# Mutations in a minibinder against bleomycin resistance protein

The binder covered a mostly helical surface of the bacterial bleomycin resistance protein. One target helix offered arginines and an exposed stretch of backbone around a glycine, and a neighbouring helix offered a nonpolar patch of proline and alanines. All structures and all shifts in binding described here came from computation, not from measurement.

Target sequence: MPSSPLVPELYVSEIGRSRRFYTGVLGFALLYDRPEERFAYLVREGAALMLEQPADPARTWLAGPLEPPYGRGVNLQIAAADLGPLHAAVLAAGAPLLLPLEERWYRRDSLLLGQRQFVVQDPDGYLLRFCQDLGSRPAPDGGG

Starting binder, 63 residues: NDFDPEFQQWLKNLLEIIQEEFGKPENAAEIEEMRQQAKGVKDDAQFEAATKRMHDFMKRKSQ

The predicted pose of the binder on its target:
């Protein structure tokens, strides 16, 4: 039974390559697949997504031609408990980083909220924005 | 041991990260088991099982 209320489906150019990247580098786990449909359902720390290599244009839902980079105008924000080991795996694999690892703290009322994030590009160009919640701390008084 | 060299390199990368970040003596036996599992990977199913174990280990130990 799926537990996520929103599950993106990403069309990919080659299912084996993408599936290995998501599981091997990004740490998604295969929940199930349908090899005859070139389809995989992946999960990571509660986030879910689907990968499918289209076979039949009549059974593929595309808003327009599918040309690299895929997913233009979309990035997927994915929460991760600790970006450190994940970011190291991404660097070691040489995957393109559109946004290098950064840490930002920004005000919400009397608190500063912290996050770490980076944006990596998958084999077809889909942008994955991994975010780590760093919690909060008291904001400095406004005198400065 | 001719499973795609790129994916073998990804397994080595994960093991190096695991050793550097979590190589304390209390983890040594579990890390050694992951190394032996990685040496045995010859197909996609074994690759996915090995990488899942390594990523689960890192997630568990990052607390």
């Amino acid at each position: 039974m799926p537990s996520s209320p929103l599950v993106p489906e990403l069309y990919v150019s080659e299912i084996g390559r993408s599936r290995r990247f998501y599981t091997g580098v990004l740490g998604f786990a295969l929940l199930y697949d349908r090899p005859e449909e070139r389809f995989a359902y992946l999960v990571r720390e509660g986030a879910a997504l689907m990968l499918e290599q289209p076979a039949d244009p009549a059974r593929t839902w595309l808003a327009g031609p599918l040309e690299p980079p895929y997913g233009r105008g979309v990035n997927l924000q994915i929460a991760a408990a600790d970006l450190g080991p994940l970011h190291a795996a991404v660097l070691a694999a040489g995957a393109p980083l559109l946004l290098p690892l950064e840490e930002r703290w920004y005000r919400r009322d009397s608190l500063l909220l912290g996050q770490r994030q980076f944006v990596v590009q998958d084999p077809d160009g889909y942008l994955l924005r991994f975010c780590q919640d760093l919690g909060s701390r008291p904001a400095p008084d406004g005198g400065g | 041991n001719d499973f795609d060299p790129e994916f073998q390199q990804w397994l080595k990368n994960l093991l190096e990260i695991i050793q550097e970040e979590f190589g304390k003596p209390e983890n040594a036996a579990e890390i050694e088991e992951m190394r032996q599992q990685a040496k045995g990977v010859k197909d996609d199913a074994q690759f996915e099982a090995a990488t899942k174990r390594m990523h689960d280990f890192m997630k568990r130990k990052s607390q």

On helix 1 of the starting binder, F7 lay against target R20, W10 spanned both target helices, and N13, I17 and F22 met the nonpolar patch between target P85 and A92. On binder helix 3, D44 and E48 formed salt bridges with target R20 and R19 respectively, while F47, T51 and H55 gathered around target G24. Each round started from the best design so far.

Round 1. The F47→V variant's predicted affinity sank far below that of the starting design. The phenylalanine ring on helix 3 had rested on target R20 and G24, whereas valine made no lasting contact with the target. Glycine leaves room for a broad side chain to approach the backbone, and valine was probably too short to cover that space.

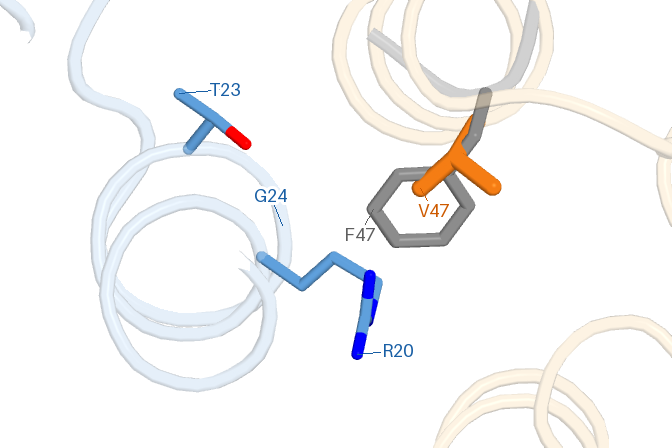
F47→V beside target R20, T23 and G24, with the old side chain in gray, the new one in orange and target residues in blue. The close-ups each come from a single predicted structure, whose polar contacts are dashed; only those that persist from model to model count as bonds in the text.

Round 2. The L14→H variant was predicted to bind about as strongly as the starting design. Leucine, on helix 1, had only grazed target G24 and A89, and histidine settled against A89 and A92. Binder K59 also ceased to sit near the similarly charged target R44. Neither change brought an evident net benefit, and the mutation was not kept.

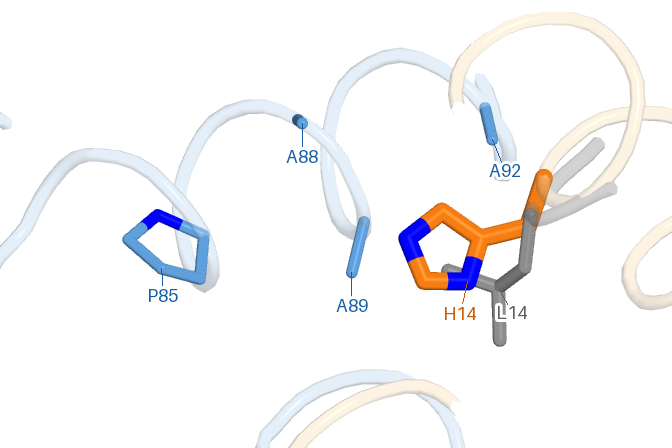
L14→H near target P85, A88, A89 and A92, with the old binder overlaid on the new pose.

Round 3. With K52→R in place, the binder was expected to hold the target more loosely than the starting design did. Lysine and arginine both leaned on target A29 from helix 3, and both carry a positive charge. The only other difference was that binder K59 no longer lay close to target R44, so the contacts did not explain the loss.

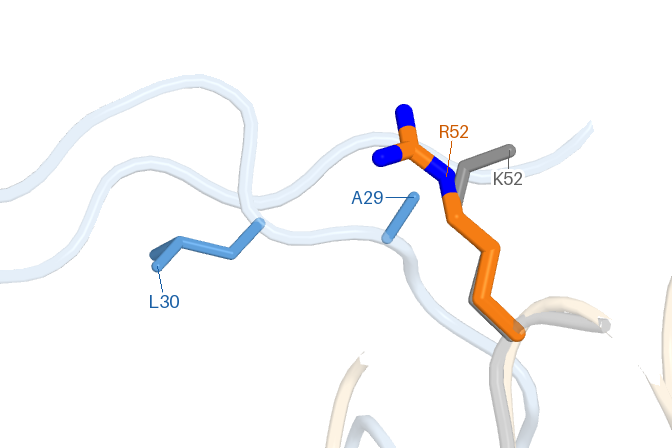
K52→R beside target A29 and L30.

Round 4. In the modelled complex, the F7→N + H55→S variant bound far less favorably than the starting design. F7 had covered target R20, and H55 had hydrogen-bonded to the backbone of target G24 while touching G27. The variant could not be placed reliably, so its contacts were unknown. Trading rings for small polar groups on both helices plausibly removed too much contact surface, but neither mutation could be blamed alone.

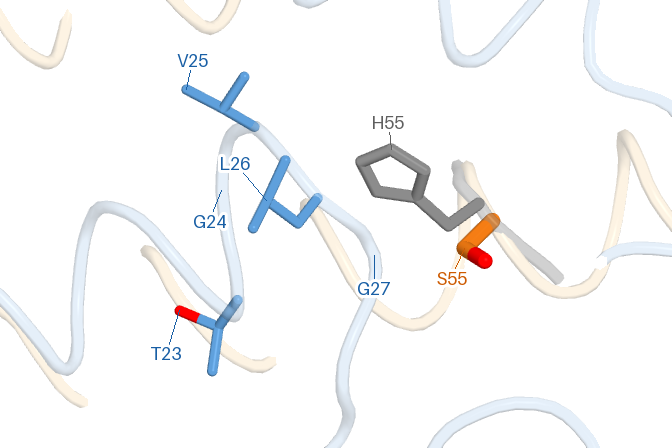
H55→S near target T23 through G27, with the variant overlaid on the earlier design's pose.

Round 5. After F7→L, the binder showed a large loss in predicted affinity relative to the starting design. Leucine still touched target R20, and binder H55 even gained a hydrogen bond to the backbone of target V25. An aromatic face can interact with arginine in a way that leucine cannot, which may have mattered, but the contacts did not account for the size of the loss.

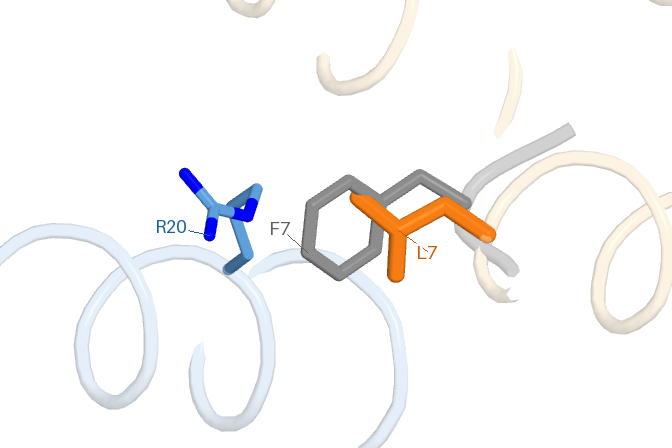
F7→L beside target R20.

Round 6. The F7→W variant's computed affinity fell below that of the starting design. Tryptophan kept the contact with target R20 and extended to F21 and V25, while binder L14 came to rest on target A92. These added contacts did not translate into an improvement. The larger ring may have fitted the site less comfortably than phenylalanine did.

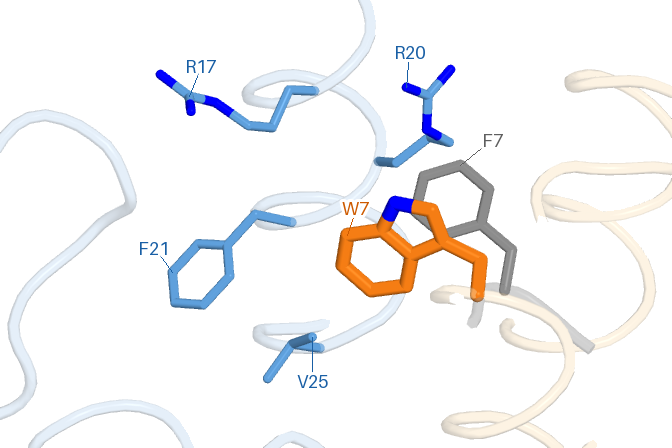
F7→W among target R17, R20, F21 and V25.

Round 7. The F22→I + S62→P variant was predicted to bind less strongly than the starting design. F22 on helix 1 had touched target P85, and S62 at the end of helix 3 had hydrogen-bonded to target D82. Neither replacement kept a steady hold on the target. Isoleucine has less reach than phenylalanine, and proline lacks a hydroxyl and tends to disturb helices, so either could have contributed.

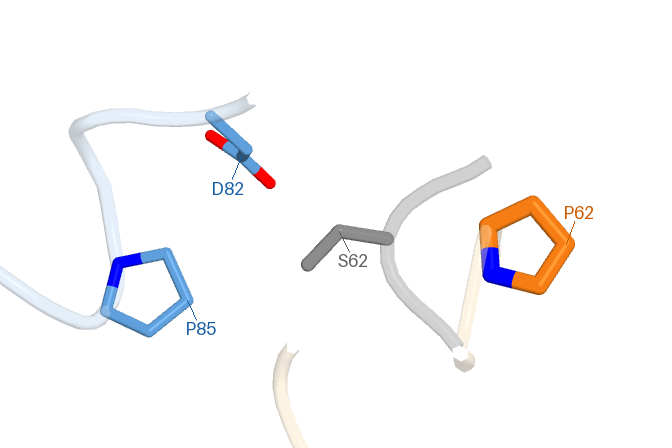
S62→P near target D82 and P85.

Round 8. Once I17→M + F47→Q was introduced, the modelled binder held the target more loosely than the starting design did. I17 had spanned target P85, A88 and A89, but methionine met only A88. Glutamine exchanged the ring's contacts with target R20 and G24 for a hydrogen bond to T23, and binder F7 reached target G24. The new contacts apparently did not repay the lost packing, although the two mutations' shares could not be separated.

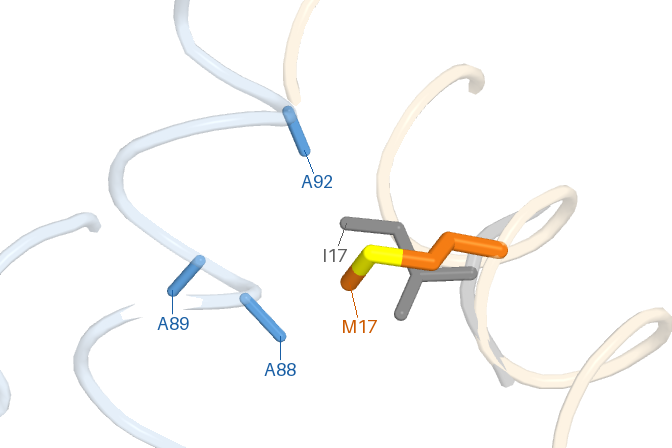
I17→M near target A88, A89 and A92, with the old binder overlaid on the new pose.

Round 9. In the computed complex, the F47→N variant bound far less favorably than the starting design. No dependable binding position emerged, so asparagine's contacts could not be read. Like valine, it is much smaller than phenylalanine, and it probably could not replace the ring that had lain over target R20 and G24.

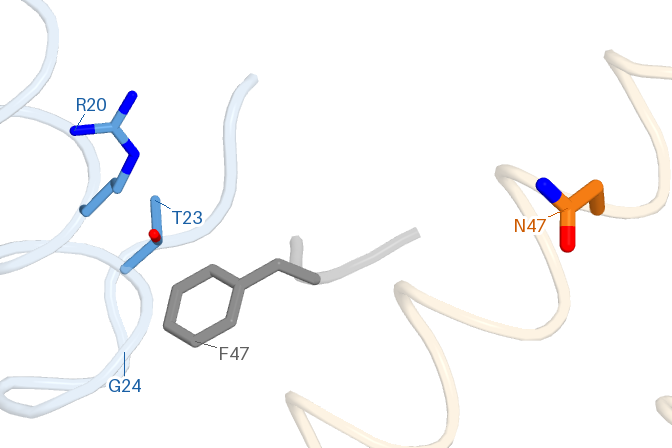
F47→N near target R20, T23 and G24, with the variant overlaid on the earlier design's pose.

Round 10. After N13→L + I17→L, the binder lost predicted affinity relative to the starting design. N13 had hydrogen-bonded to the backbone of target A92, whereas leucine, whose side chain cannot form that bond, only brushed the residue. At position 17, leucine retained target A88 and A89 but gave up P85. Either loss could have weakened helix 1's hold on the nonpolar patch.

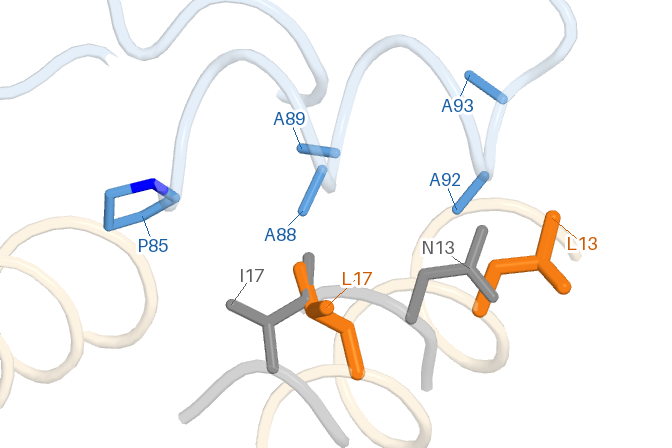
N13→L + I17→L beside target P85, A88, A89, A92 and A93.

Round 11. The T51→L variant's predicted affinity dropped far below that of the starting design. Threonine had sat directly on target G24, between binder F47 and H55 on the same face of helix 3. The variant's placement on the target was uncertain. One plausible reading was that the two helices approached too closely here to admit a leucine.

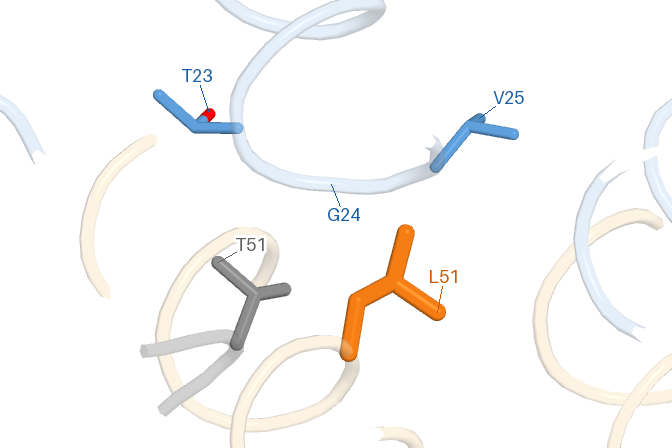
T51→L near target T23, G24 and V25.

Round 12. The F7→D variant was computed to bind less strongly than the starting design. Aspartate replaced the ring's packing on target R20 with a salt bridge, and binder W10 gained a hydrogen bond to the backbone of target G24. However, binder N13 lost both its hydrogen bond and its packing at target A92, and binder F47 came off G24. The charge pair seemed to come at the expense of fit elsewhere.

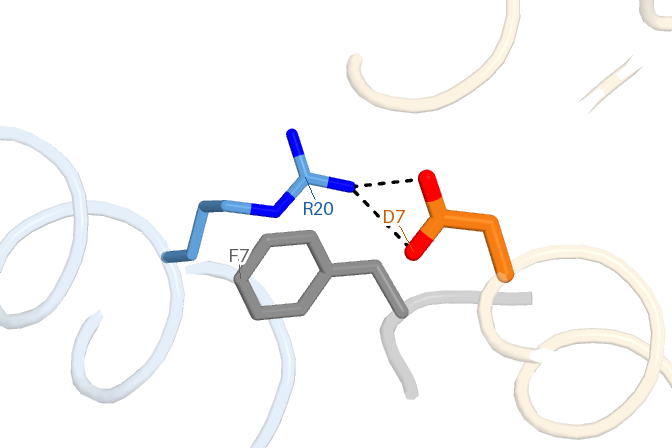
F7→D beside target R20.

Round 13. With L14→V in place, the binder was expected to hold the target about as before. Leucine had made glancing contact with target G24 and A89, and valine made equally light contact with A92. Together with the histidine result, this suggested that position 14 contributed little in the starting design, which remained the best design so far.

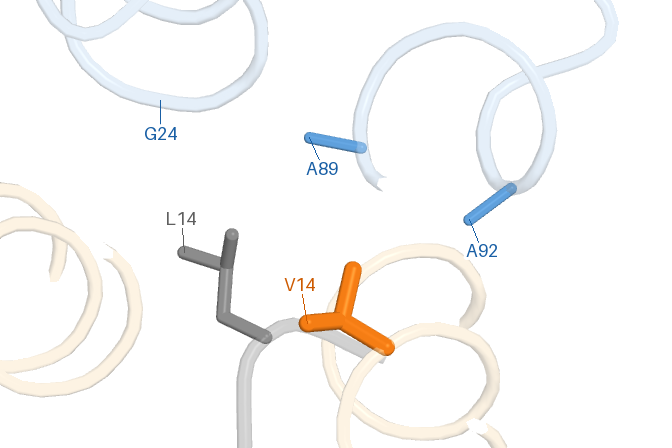
L14→V near target G24, A89 and A92.

Round 14. In the modelled complex, the F47→R variant bound far less favorably than the starting design. It had no trustworthy placement from which to read contacts. Arginine has ample length, but it put a flexible, positive side chain where a ring had covered target R20 and G24. Repulsion from R20 may have added to the cost of losing that ring.

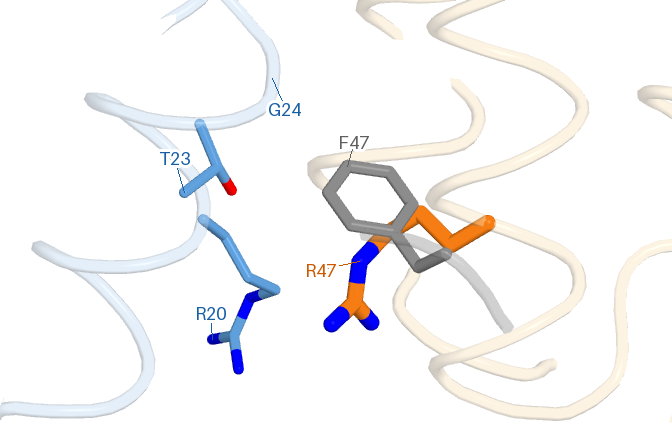
F47→R near target R20, T23 and G24.

Round 15. After F47→Y, the binder showed a gain in predicted affinity over the starting design. Tyrosine preserved the packing on target R20 and G24 and added a hydrogen bond to the R20 backbone. Elsewhere, binder L14 gained target A92, binder I17 lost target A88, and binder K59 no longer sat near target R44. Keeping the ring while adding a hydroxyl was the likely advantage, and this variant became the best design so far.

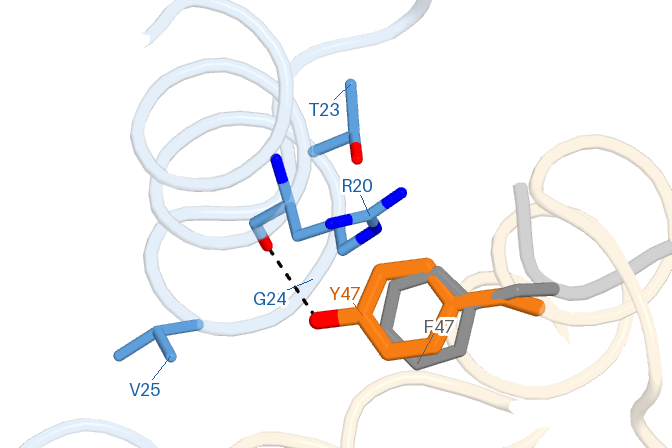
F47→Y beside target R20, T23, G24 and V25.

Round 16. The E48→D variant's computed affinity fell below that of the best design so far, which carried Y47. Aspartate retained the salt bridge to target R19 but, being one carbon shorter, missed T23. Binder F3 and D4 also lost their contacts with target R20, including D4's salt bridge. New packing of binder W10 on target R20 and F21, and of binder I17 on target P85, apparently did not compensate, so E48 stayed.

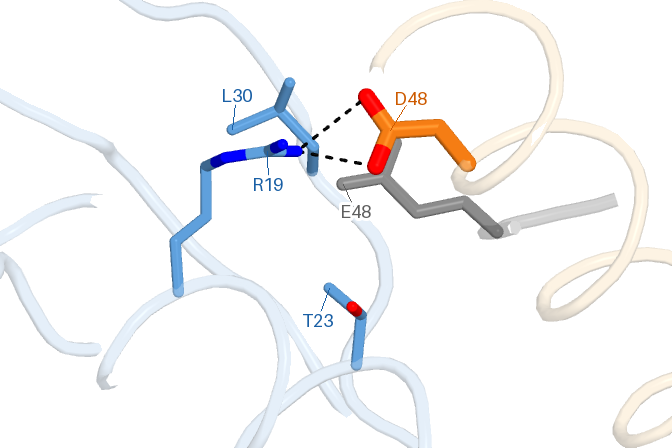
E48→D near target R19, T23 and L30.

Round 17. The H55→Y variant was predicted to bind more strongly than the best design so far. Histidine had hydrogen-bonded to the backbone of target G24 and touched G27. Tyrosine bonded to the V25 backbone instead, kept G27 and reached across to P85, L86 and A89. Binder L14 and I17 also picked up target A88. The longer side chain probably helped by engaging both target helices at once, and Y55 was carried forward with Y47.

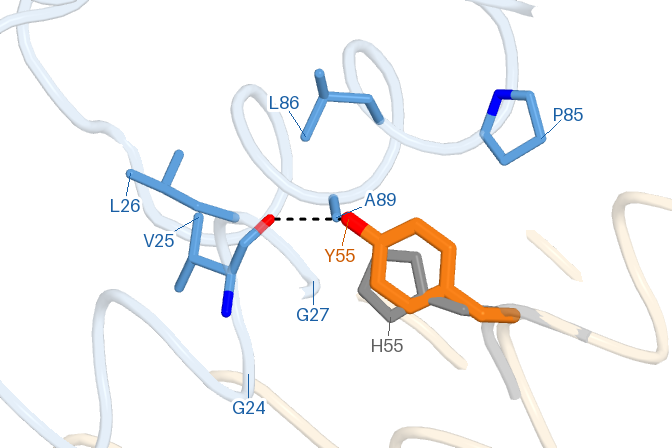
H55→Y among target G24 through G27, P85, L86 and A89.

Round 18. Once W10→F + A50→L was introduced, the modelled binder held the target more tightly than the best design so far. Phenylalanine kept tryptophan's packing on target G24, V25, A89, A92 and A93, though it gave up a hydrogen bond to the A89 backbone. Position 50 on helix 3 had no lasting target contact before or after, and binder E48 gained a hydrogen bond to target T23. The smaller ring may have seated better, or leucine may have steadied the binder itself. Neither was tested alone, and both were kept.

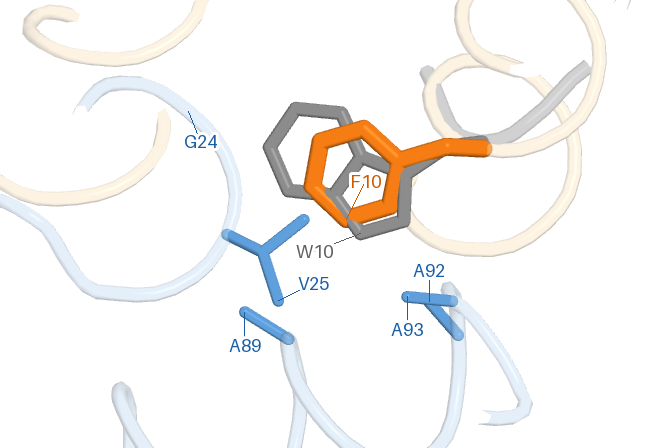
W10→F beside target G24, V25, A89, A92 and A93.

The best design overall carried W10→F + F47→Y + A50→L + H55→Y. It was predicted to bind far better than the starting design, and its interface was modelled with confidence.

Final binder: NDFDPEFQQFLKNLLEIIQEEFGKPENAAEIEEMRQQAKGVKDDAQYEALTKRMYDFMKRKSQ

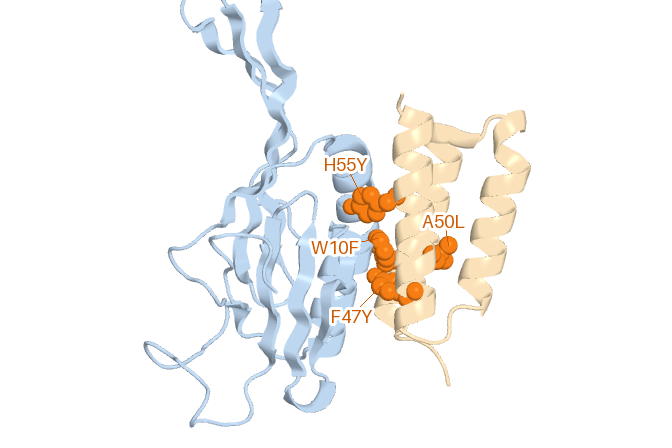
The whole final complex, with the target in pale blue, the binder in pale orange and the side chains that differ from the start as orange spheres.

The predictions favored a binder that laid aromatic rings around target R20, G24 and V25 and formed hydrogen bonds to the exposed backbone there. Tyrosine did both jobs at binder positions 47 and 55, with a compact threonine between them at 51. On helix 1, phenylalanine was the best residue tried at position 7, and a ring at position 10 bridged the two target helices. Binder N13, L14, I17 and M58 covered the target's proline and alanine patch in the final model, with N13 supplying another bond to the backbone. Acidic binder residues met the target's arginines: E6 paired with R17, D4 and D44 with R20, and E48 with R19, where glutamate was preferred to aspartate.

The predictions disfavored removing the ring at binder position 47, placing leucine at 51, and replacing F7 with an aliphatic, acidic or larger aromatic side chain. Even the conservative K52→R was unfavorable, whereas position 14 tolerated both substitutions tried. Extra contacts or a new salt bridge did not guarantee better predicted binding. The single mutations that improved it kept an existing ring's packing and extended its reach.